The target was a DinB superfamily protein from Planctomycetota.

Target sequence: MVSADALLFSYRWGAETLQKLTADIADDKFAEQPIPGINHPAWLVGHVSLYNDVIAALLRGQAFDNPWDAPCGKNSQPLADRAAYGSKTAILDQFQSGYEDAAAVMAEAHAAAWEAPLAHPTWGKQFATVAPAVVYLATTHLGLHVGQLSGWRRAAGMPRV

Starting binder sequence: SLEEEVKLEQLEEMADYLKFLIKHYKETGKDPDIKKIIKILIKAFYNFFYDYFENDKELKEIIDDIDNGELSDESIEKFEKILKSI

Here is the predicted structure of the unmutated complex.
């Protein structure tokens, strides 16, 4: 099993990079789609925020709502309507708060929490225990969506950060 | 096309993430737990960007080694070279 220190180092990169990539995006551009259907900043930040909460719930042994049908969930489409989403400040504060909570739980969780069976009807087919699910969500899932955020910046004509 | 440029930017950002982690791996005296994260991300990188790498025999060999439970220092060096060529 991956150590909490190693995992937290990688998770922090994703969270910090997300903040850097959004810092200069104007609030009124947060739902802009320079390419039809592209995941935009409001959706991307909302999407990864759901999984900060999933990480924390998994490690606490708590039930959580399946995020797939949530407004920024896997089954949703990014809406071009800016009013469908919260302000930039609210969206980023939600992400940061969820990240800090999940990171604290990772730092303090005992081996039994990491080794607990993942009995989720869908996710249990891919992840037998909590540890590989949390590792995937904190590293691969977050990293890919940070990459999509950088891609959106390119589509919007913004410089690389 | 703009879509191709967007996908390339996603590739470059993920490559930067992997370069950062490989650098950290070396600086920590080859921490085996960082290496496990790198293995996961190399596979994700290959799968998500398959269209760029489907004919890259060297990367395919690295993926096969990972699938057999091993990522050598030689393979990490080869992978870094691939990342730098992007």
């Amino acid at each position: 099993m991956v150590s909490a220190d190693a995992l937290l180092f990688s998770y922090r990169w994703g969270a910090e990079t997300l903040q850097k990539l959004t810092a200069d995006i104007a609030d009124d551009k947060f739902a802009e789609q320079p390419i039809p259907g592209i995941n935009h900043p409001a959706w991307l930040v909302g999407h990864v925020s759901l999984y900060n909460d999933v990480i924390a719930a998994l490690l606490r042994g708590q039930a959580f709502d399946n995020p797939w049908d949530a407004p920024c969930g896997k089954n949703s489409q990014p809406l071009a309507d800016r009013a469908a989403y919260g302000s930039k400040t609210a969206i980023l504060d939600q992400f940061q708060s969820g990240y800090e909570d999940a990171a604290a739980v990772m730092a303090e969780a005992h081996a039994a929490a990491w080794e607990a069976p993942l009995a989720h009807p869908t996710w249990g087919k891919q992840f037998a225990t909590v540890a590989p699910a949390v590792v995937y969500l904190a590293t691969t899932h977050l990293g890919l969506h940070v990459g999509q955020l950088s891609g959106w910046r390119r589509a919007a004509g913004m410089p690389r950060v | 096309s703009l879509e191709e440029e967007v996908k390339l930017e996603q590739l470059e950002e993920m490559a930067d993430y992997l370069k950062f982690l490989i650098k950290h791996y070396k600086e920590t005296g080859k921490d085996p737990d960082i290496k496990k994260i790198i293995k996961i991300l190399i596979k994700a990188f290959y799968n998500f960007f398959y269209d760029y790498f489907e004919n890259d025999k060297e990367l395919k060999e690295i993926i096969d080694d990972i699938d057999n439970g091993e990522l050598s220092d030689e393979s990490i060096e080869k992978f870094e070279k691939i990342l730098k060529s992007i």

All structures and outcomes here came from computation, and none was measured in an experiment.

## Step 1: Positions 5, 33, 36 and 48

The binder received four changes together, E5→A, D33→N, K36→E and F48→V, and ranked far worse. E5 had formed a salt bridge with target R154, and D33 a hydrogen bond with target S3. K36 had rested against target V2, and F48 against target L144. The variant could not be placed reliably on the target, and no single change could be blamed.

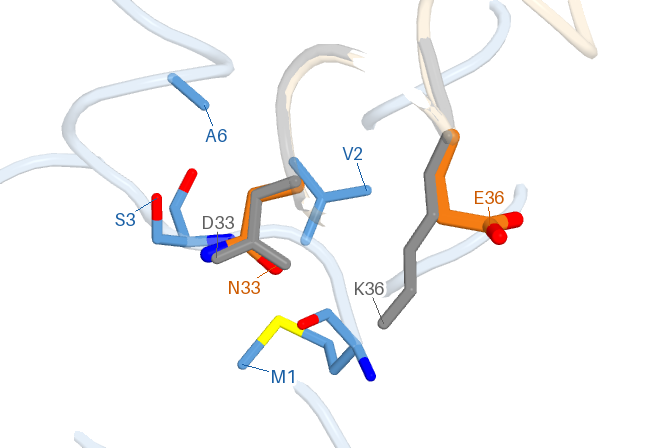
D33→N and K36→E overlaid on the earlier pose near target M1, V2, S3 and A6, with old side chains gray, new ones orange and target residues blue. Dashes in these pictures mark polar contacts in a single prediction; a bond that most other predictions lack is treated as absent in the text.

## Step 2: Position 21

L21→K, in the binder's first helix, was predicted to be strongly deleterious. The leucine had leaned on the ring of target F9. A long, positively charged side chain may have suited that spot poorly, though the resulting pose was too uncertain to show why.

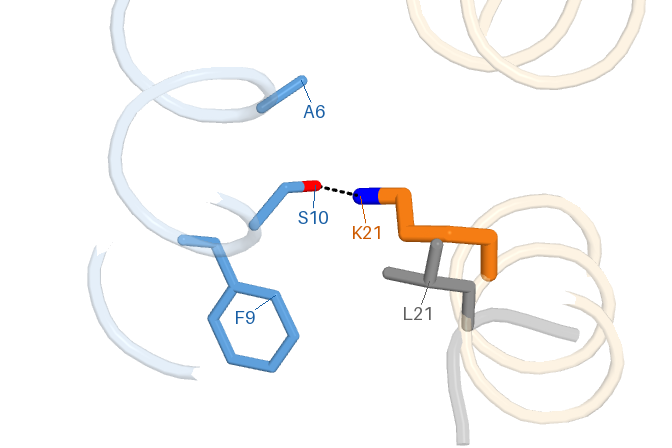
L21→K beside target A6, F9 and S10.

## Step 3: Position 2

With L2→M, the binder came out far behind in the prediction. Near the start of the first helix, L2 had nestled against target I35 and A155. No dependable pose emerged for the variant. Methionine is also hydrophobic, so leucine's compact, branched shape perhaps mattered.

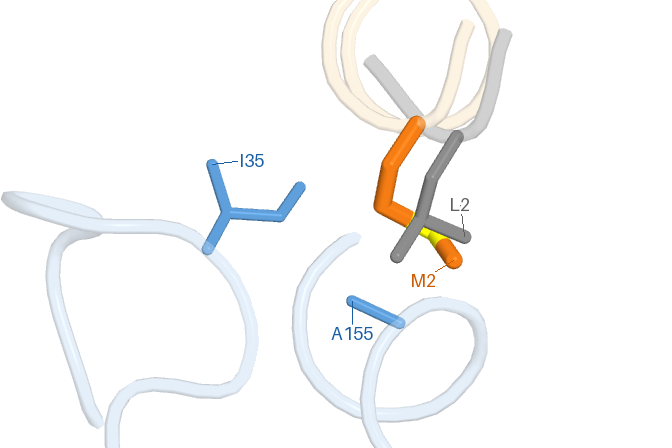
L2→M beside target I35 and A155.

## Step 4: Position 17

The Y17→E variant was predicted to bind much more weakly. From the first helix, the tyrosine had hydrogen-bonded to target S10 while lying against target W13 and G143. Glutamate removed the ring and brought a charge to this largely nonpolar surface, which may explain why no convincing pose was found.

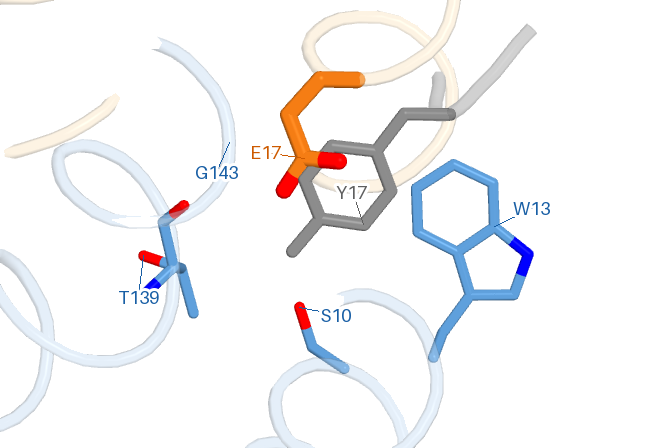
Y17→E among target S10, W13, T139 and G143.

## Step 5: Position 33

D33→S, in the binder's second helix, ranked far better. Aspartate had touched target V2 and S3 and hydrogen-bonded to S3. Serine kept both neighbours, and its hydrogen bond went to the backbone of S3. A small, neutral hydroxyl plausibly fitted this loop more comfortably than a carboxylate, which is costly to strip of water. This became the best design so far, and S33 was carried forward.

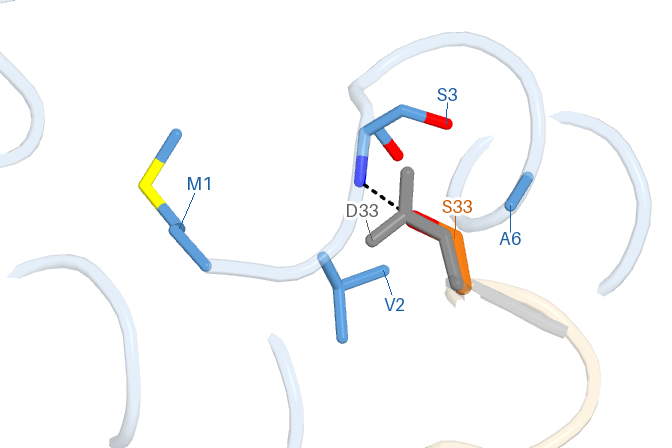
D33→S beside target M1, V2, S3 and A6.

## Step 6: Positions 9, 12, 20 and 21

Combining E9→S, E12→Q, F20→R and L21→V left the binder far behind the best design so far in the prediction. E9 had made a hydrogen bond to target S150 and a salt bridge to target R160, whereas serine only touched target R154. Q12 still met R160, but without the backbone hydrogen bond of E12.

Binder R20 stayed against target F9 and W13, while V21 scarcely reached target F9 and S10. In the second helix, I37 lost touch with target S10 and T139, and L41 with target T140. Both helices seemed to have loosened, with no one change identifiable as the cause.

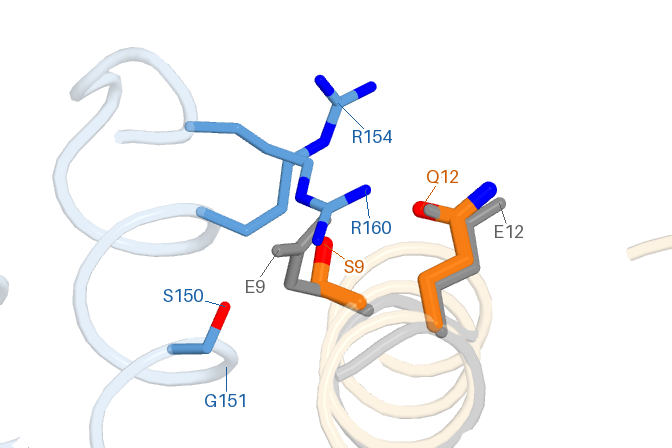
E9→S and E12→Q near target S150, G151, R154 and R160.

## Step 7: Positions 12, 21, 34 and 37

Together, E12→Q, L21→Q, I34→M and I37→N were predicted to weaken binding greatly, and the variant had no trustworthy pose. Binder I34 had sat on target A6, and I37 had spanned target V2, A6, S10 and T139. A polar asparagine could have spoiled that packing, but the other changes, including those facing target R160 and F9, might equally have contributed.

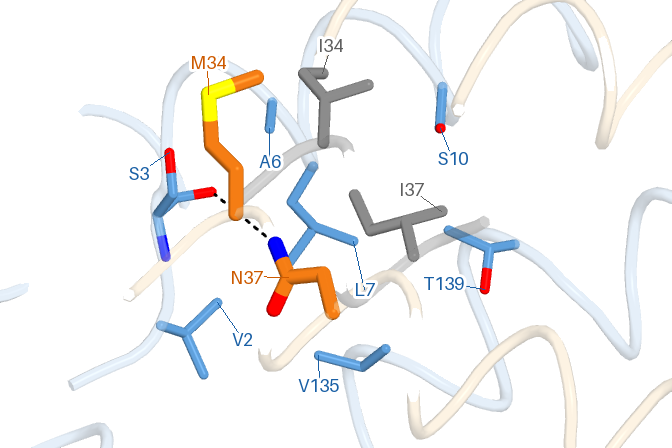
I37→N and I34→M among target V2, S3, A6, L7, S10, V135 and T139.

## Step 8: Position 21

L21→D ranked about level with the best design so far. Leucine had contacted target F9 and S10, whereas aspartate only grazed S10. Binder Y17 gained a hydrogen bond to the S10 side chain and a contact with target T139. Meanwhile, binder E13 lost its salt bridge to target R160, and L41 its contact with target T140.

These shifts may have cancelled out. Leucine was evidently dispensable, although the contacts did not explain why aspartate was tolerated and lysine was not. The change was not kept.

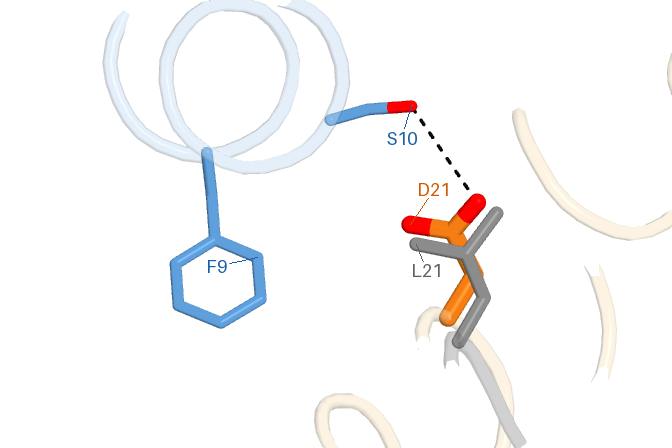
L21→D beside target F9 and S10.

## Step 9: Position 16

The prediction put D16→T far behind. On the first helix, aspartate had formed a salt bridge with target R160. Neutral threonine only brushed R160 and target W13, and neighbouring binder Y17 lost its hydrogen bond to the backbone of target S10. The charge pair had probably helped hold this part of the helix in place.

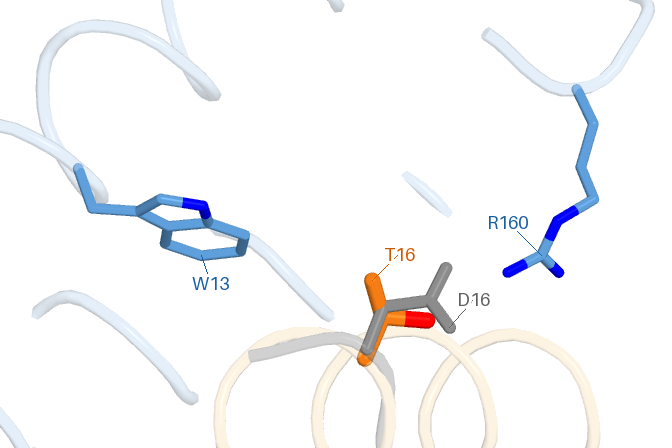
D16→T near target W13 and R160.

## Step 10: Positions 3, 17, 24 and 57

A variant carrying E3→L, Y17→K, H24→K and K57→E ranked much worse. E3 had touched target I35 and H24 had touched target F9, while K57, in the third helix, had no lasting contact with the target. Losing the Y17 ring beside target W13 was a plausible culprit, but with several changes and no credible pose, that remained a guess.

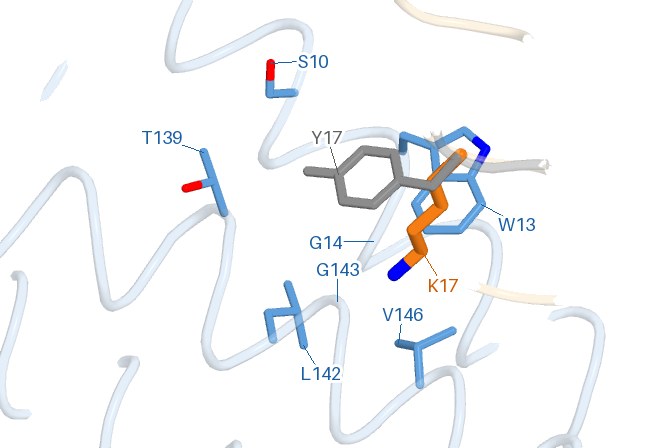
Y17→K overlaid on the earlier pose among target S10, W13, G14, T139, L142, G143 and V146.

## Step 11: Position 2

For L2→F, much weaker binding was predicted. A rigid aromatic ring replaced the leucine that had met target I35 and A155, and the binder's placement became uncertain. Taken with the methionine result, this suggested that the patch needed a particular shape as well as a nonpolar surface.

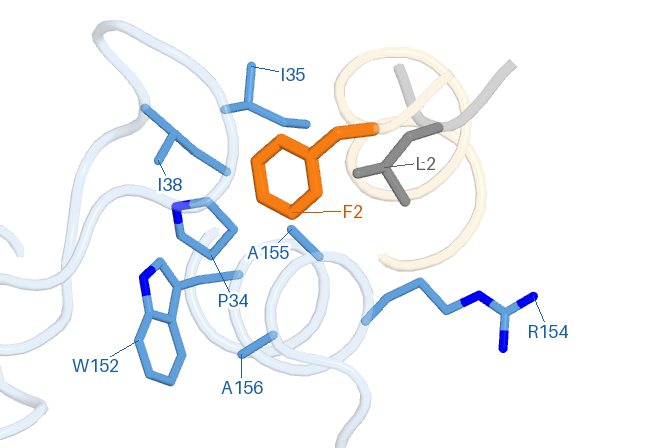
L2→F overlaid on the earlier pose near target P34, I35, I38, W152, R154, A155 and A156.

## Step 12: Positions 3, 5, 20 and 41

The set E3→Q, E5→K, F20→L and L41→Q proved strongly deleterious in the prediction. Lysine reversed the charge that had paired with target R154. Position 20 lost the ring that had lain against target F9 and W13, and position 41 turned polar opposite target T140. Any of these might have hurt, as might altering the residue beside target I35, and there was no reliable pose to distinguish them.

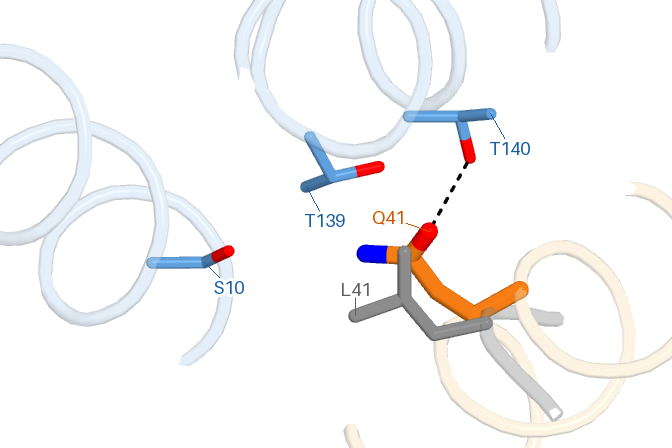
L41→Q near target S10, T139 and T140.

## Step 13: Position 10

Q10→G ranked far worse than the best design so far. Glutamine had covered target G147 and Q148, on a helix face left open by glycines. Removing the side chain gave up that packing and may also have destabilized the binder's first helix, since glycine forms helices poorly. The modelled pose was too doubtful to tell.

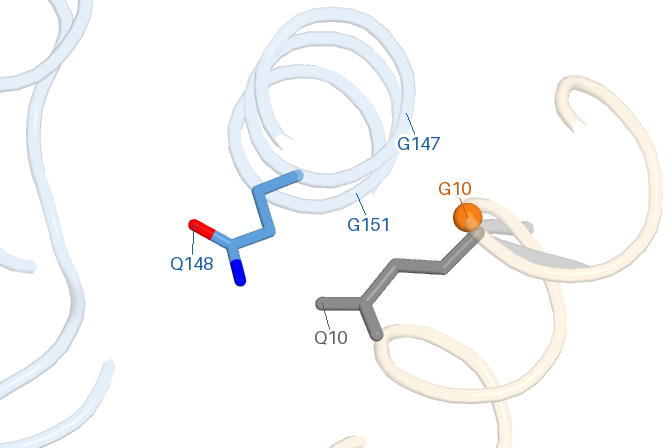
Q10→G opposite target G147, Q148 and G151.

## Step 14: Position 17

With Y17→L, predicted binding was much weaker, and no clear pose remained. Tyrosine had both hydrogen-bonded to the backbone of target S10 and pressed against target W13 and G143. Leucine offered nonpolar bulk, but no flat ring or polar group. Alongside glutamate, it suggested that neither polarity nor hydrophobicity alone was enough here.

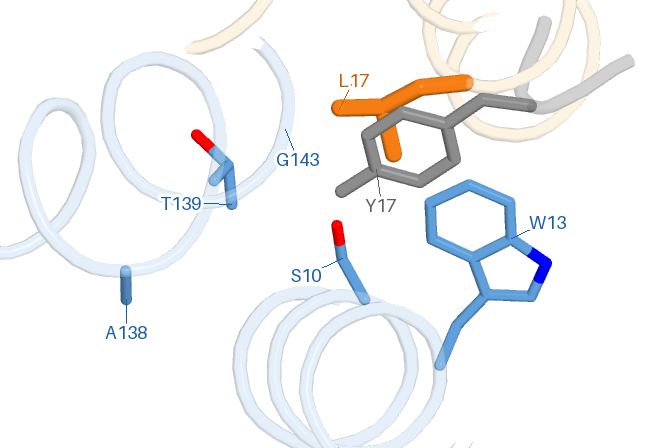
Y17→L among target S10, W13, A138, T139 and G143.

## Step 15: Positions 9, 12, 14 and 17

E9→D, E12→R, M14→N and Y17→H, all in the first helix, together came out far ahead in the prediction. The shorter D9 gave up the hydrogen bond to target S150 and moved its salt bridge from target R160 to R154, while binder E5 lost its own bridge to R154. Binder H17 retained a hydrogen bond to target S10 and contact with target W13, probably because histidine also combines a ring with polar atoms.

Other shifts looked less helpful. R12 touched target R160 and put a like charge close to R154, and N14 only skimmed target L144, where methionine had packed. Binder V6 gained target R154 but left target I35, and binder I37 left target S10. The contacts did not fully explain so large a gain, and no change could take the credit alone. All four were carried forward in the new best design so far.

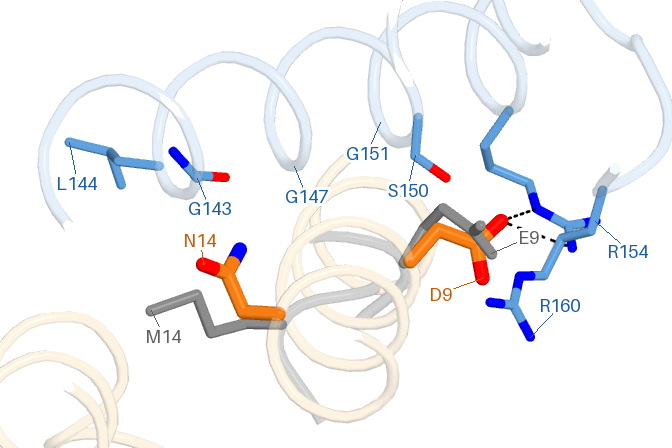
E9→D and M14→N near target G143, L144, G147, S150, G151, R154 and R160.

## Step 16: Position 34

I34→V was predicted to be neutral. Like isoleucine, valine rested on target A6, and nearby binder I37 gained a contact with target L7. The slightly smaller branched side chain apparently did the same job, and the change was not kept.

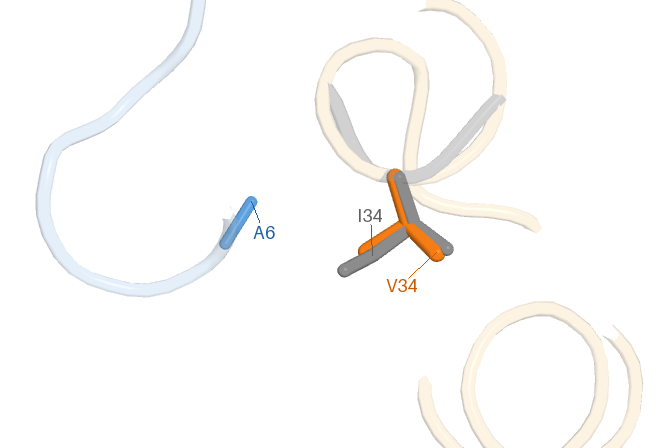
I34→V beside target A6.

## The design and its target

The best design overall carried E9→D, E12→R, M14→N, Y17→H and D33→S. It ranked far better than the start, with a confidently predicted interface.

Final binder sequence: SLEEEVKLDQLRENADHLKFLIKHYKETGKDPSIKKIIKILIKAFYNFFYDYFENDKELKEIIDDIDNGELSDESIEKFEKILKSI

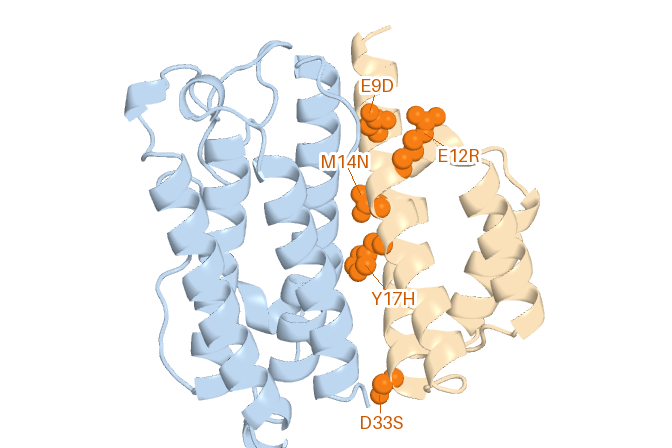
The whole final complex, with the target pale blue, the binder pale orange and side chains that differ from the start as orange spheres.

Along the binder's first helix, the predictions favored leucine at position 2 against target I35 and A155, glutamine at 10 over target G147 and Q148, and a hydrogen-bonding ring, tyrosine or histidine, at 17 by target S10 and W13. They also favored acidic partners for the target's arginines, most clearly D16 for R160. In the final model, binder E13 paired with R160 too, and D9 with R154.

On the second helix, the predictions favored a small, neutral serine at 33 beside target V2 and S3, and accepted isoleucine or valine at 34. Binder I37, L41 and F48 supplied nonpolar packing around target T139, T140 and L144, as did F20 against target F9 and W13, though none was changed alone.

The predictions argued against methionine or phenylalanine at binder position 2, glycine at 10, threonine at 16, glutamate or leucine at 17, and lysine at 21, even though that last position tolerated aspartate.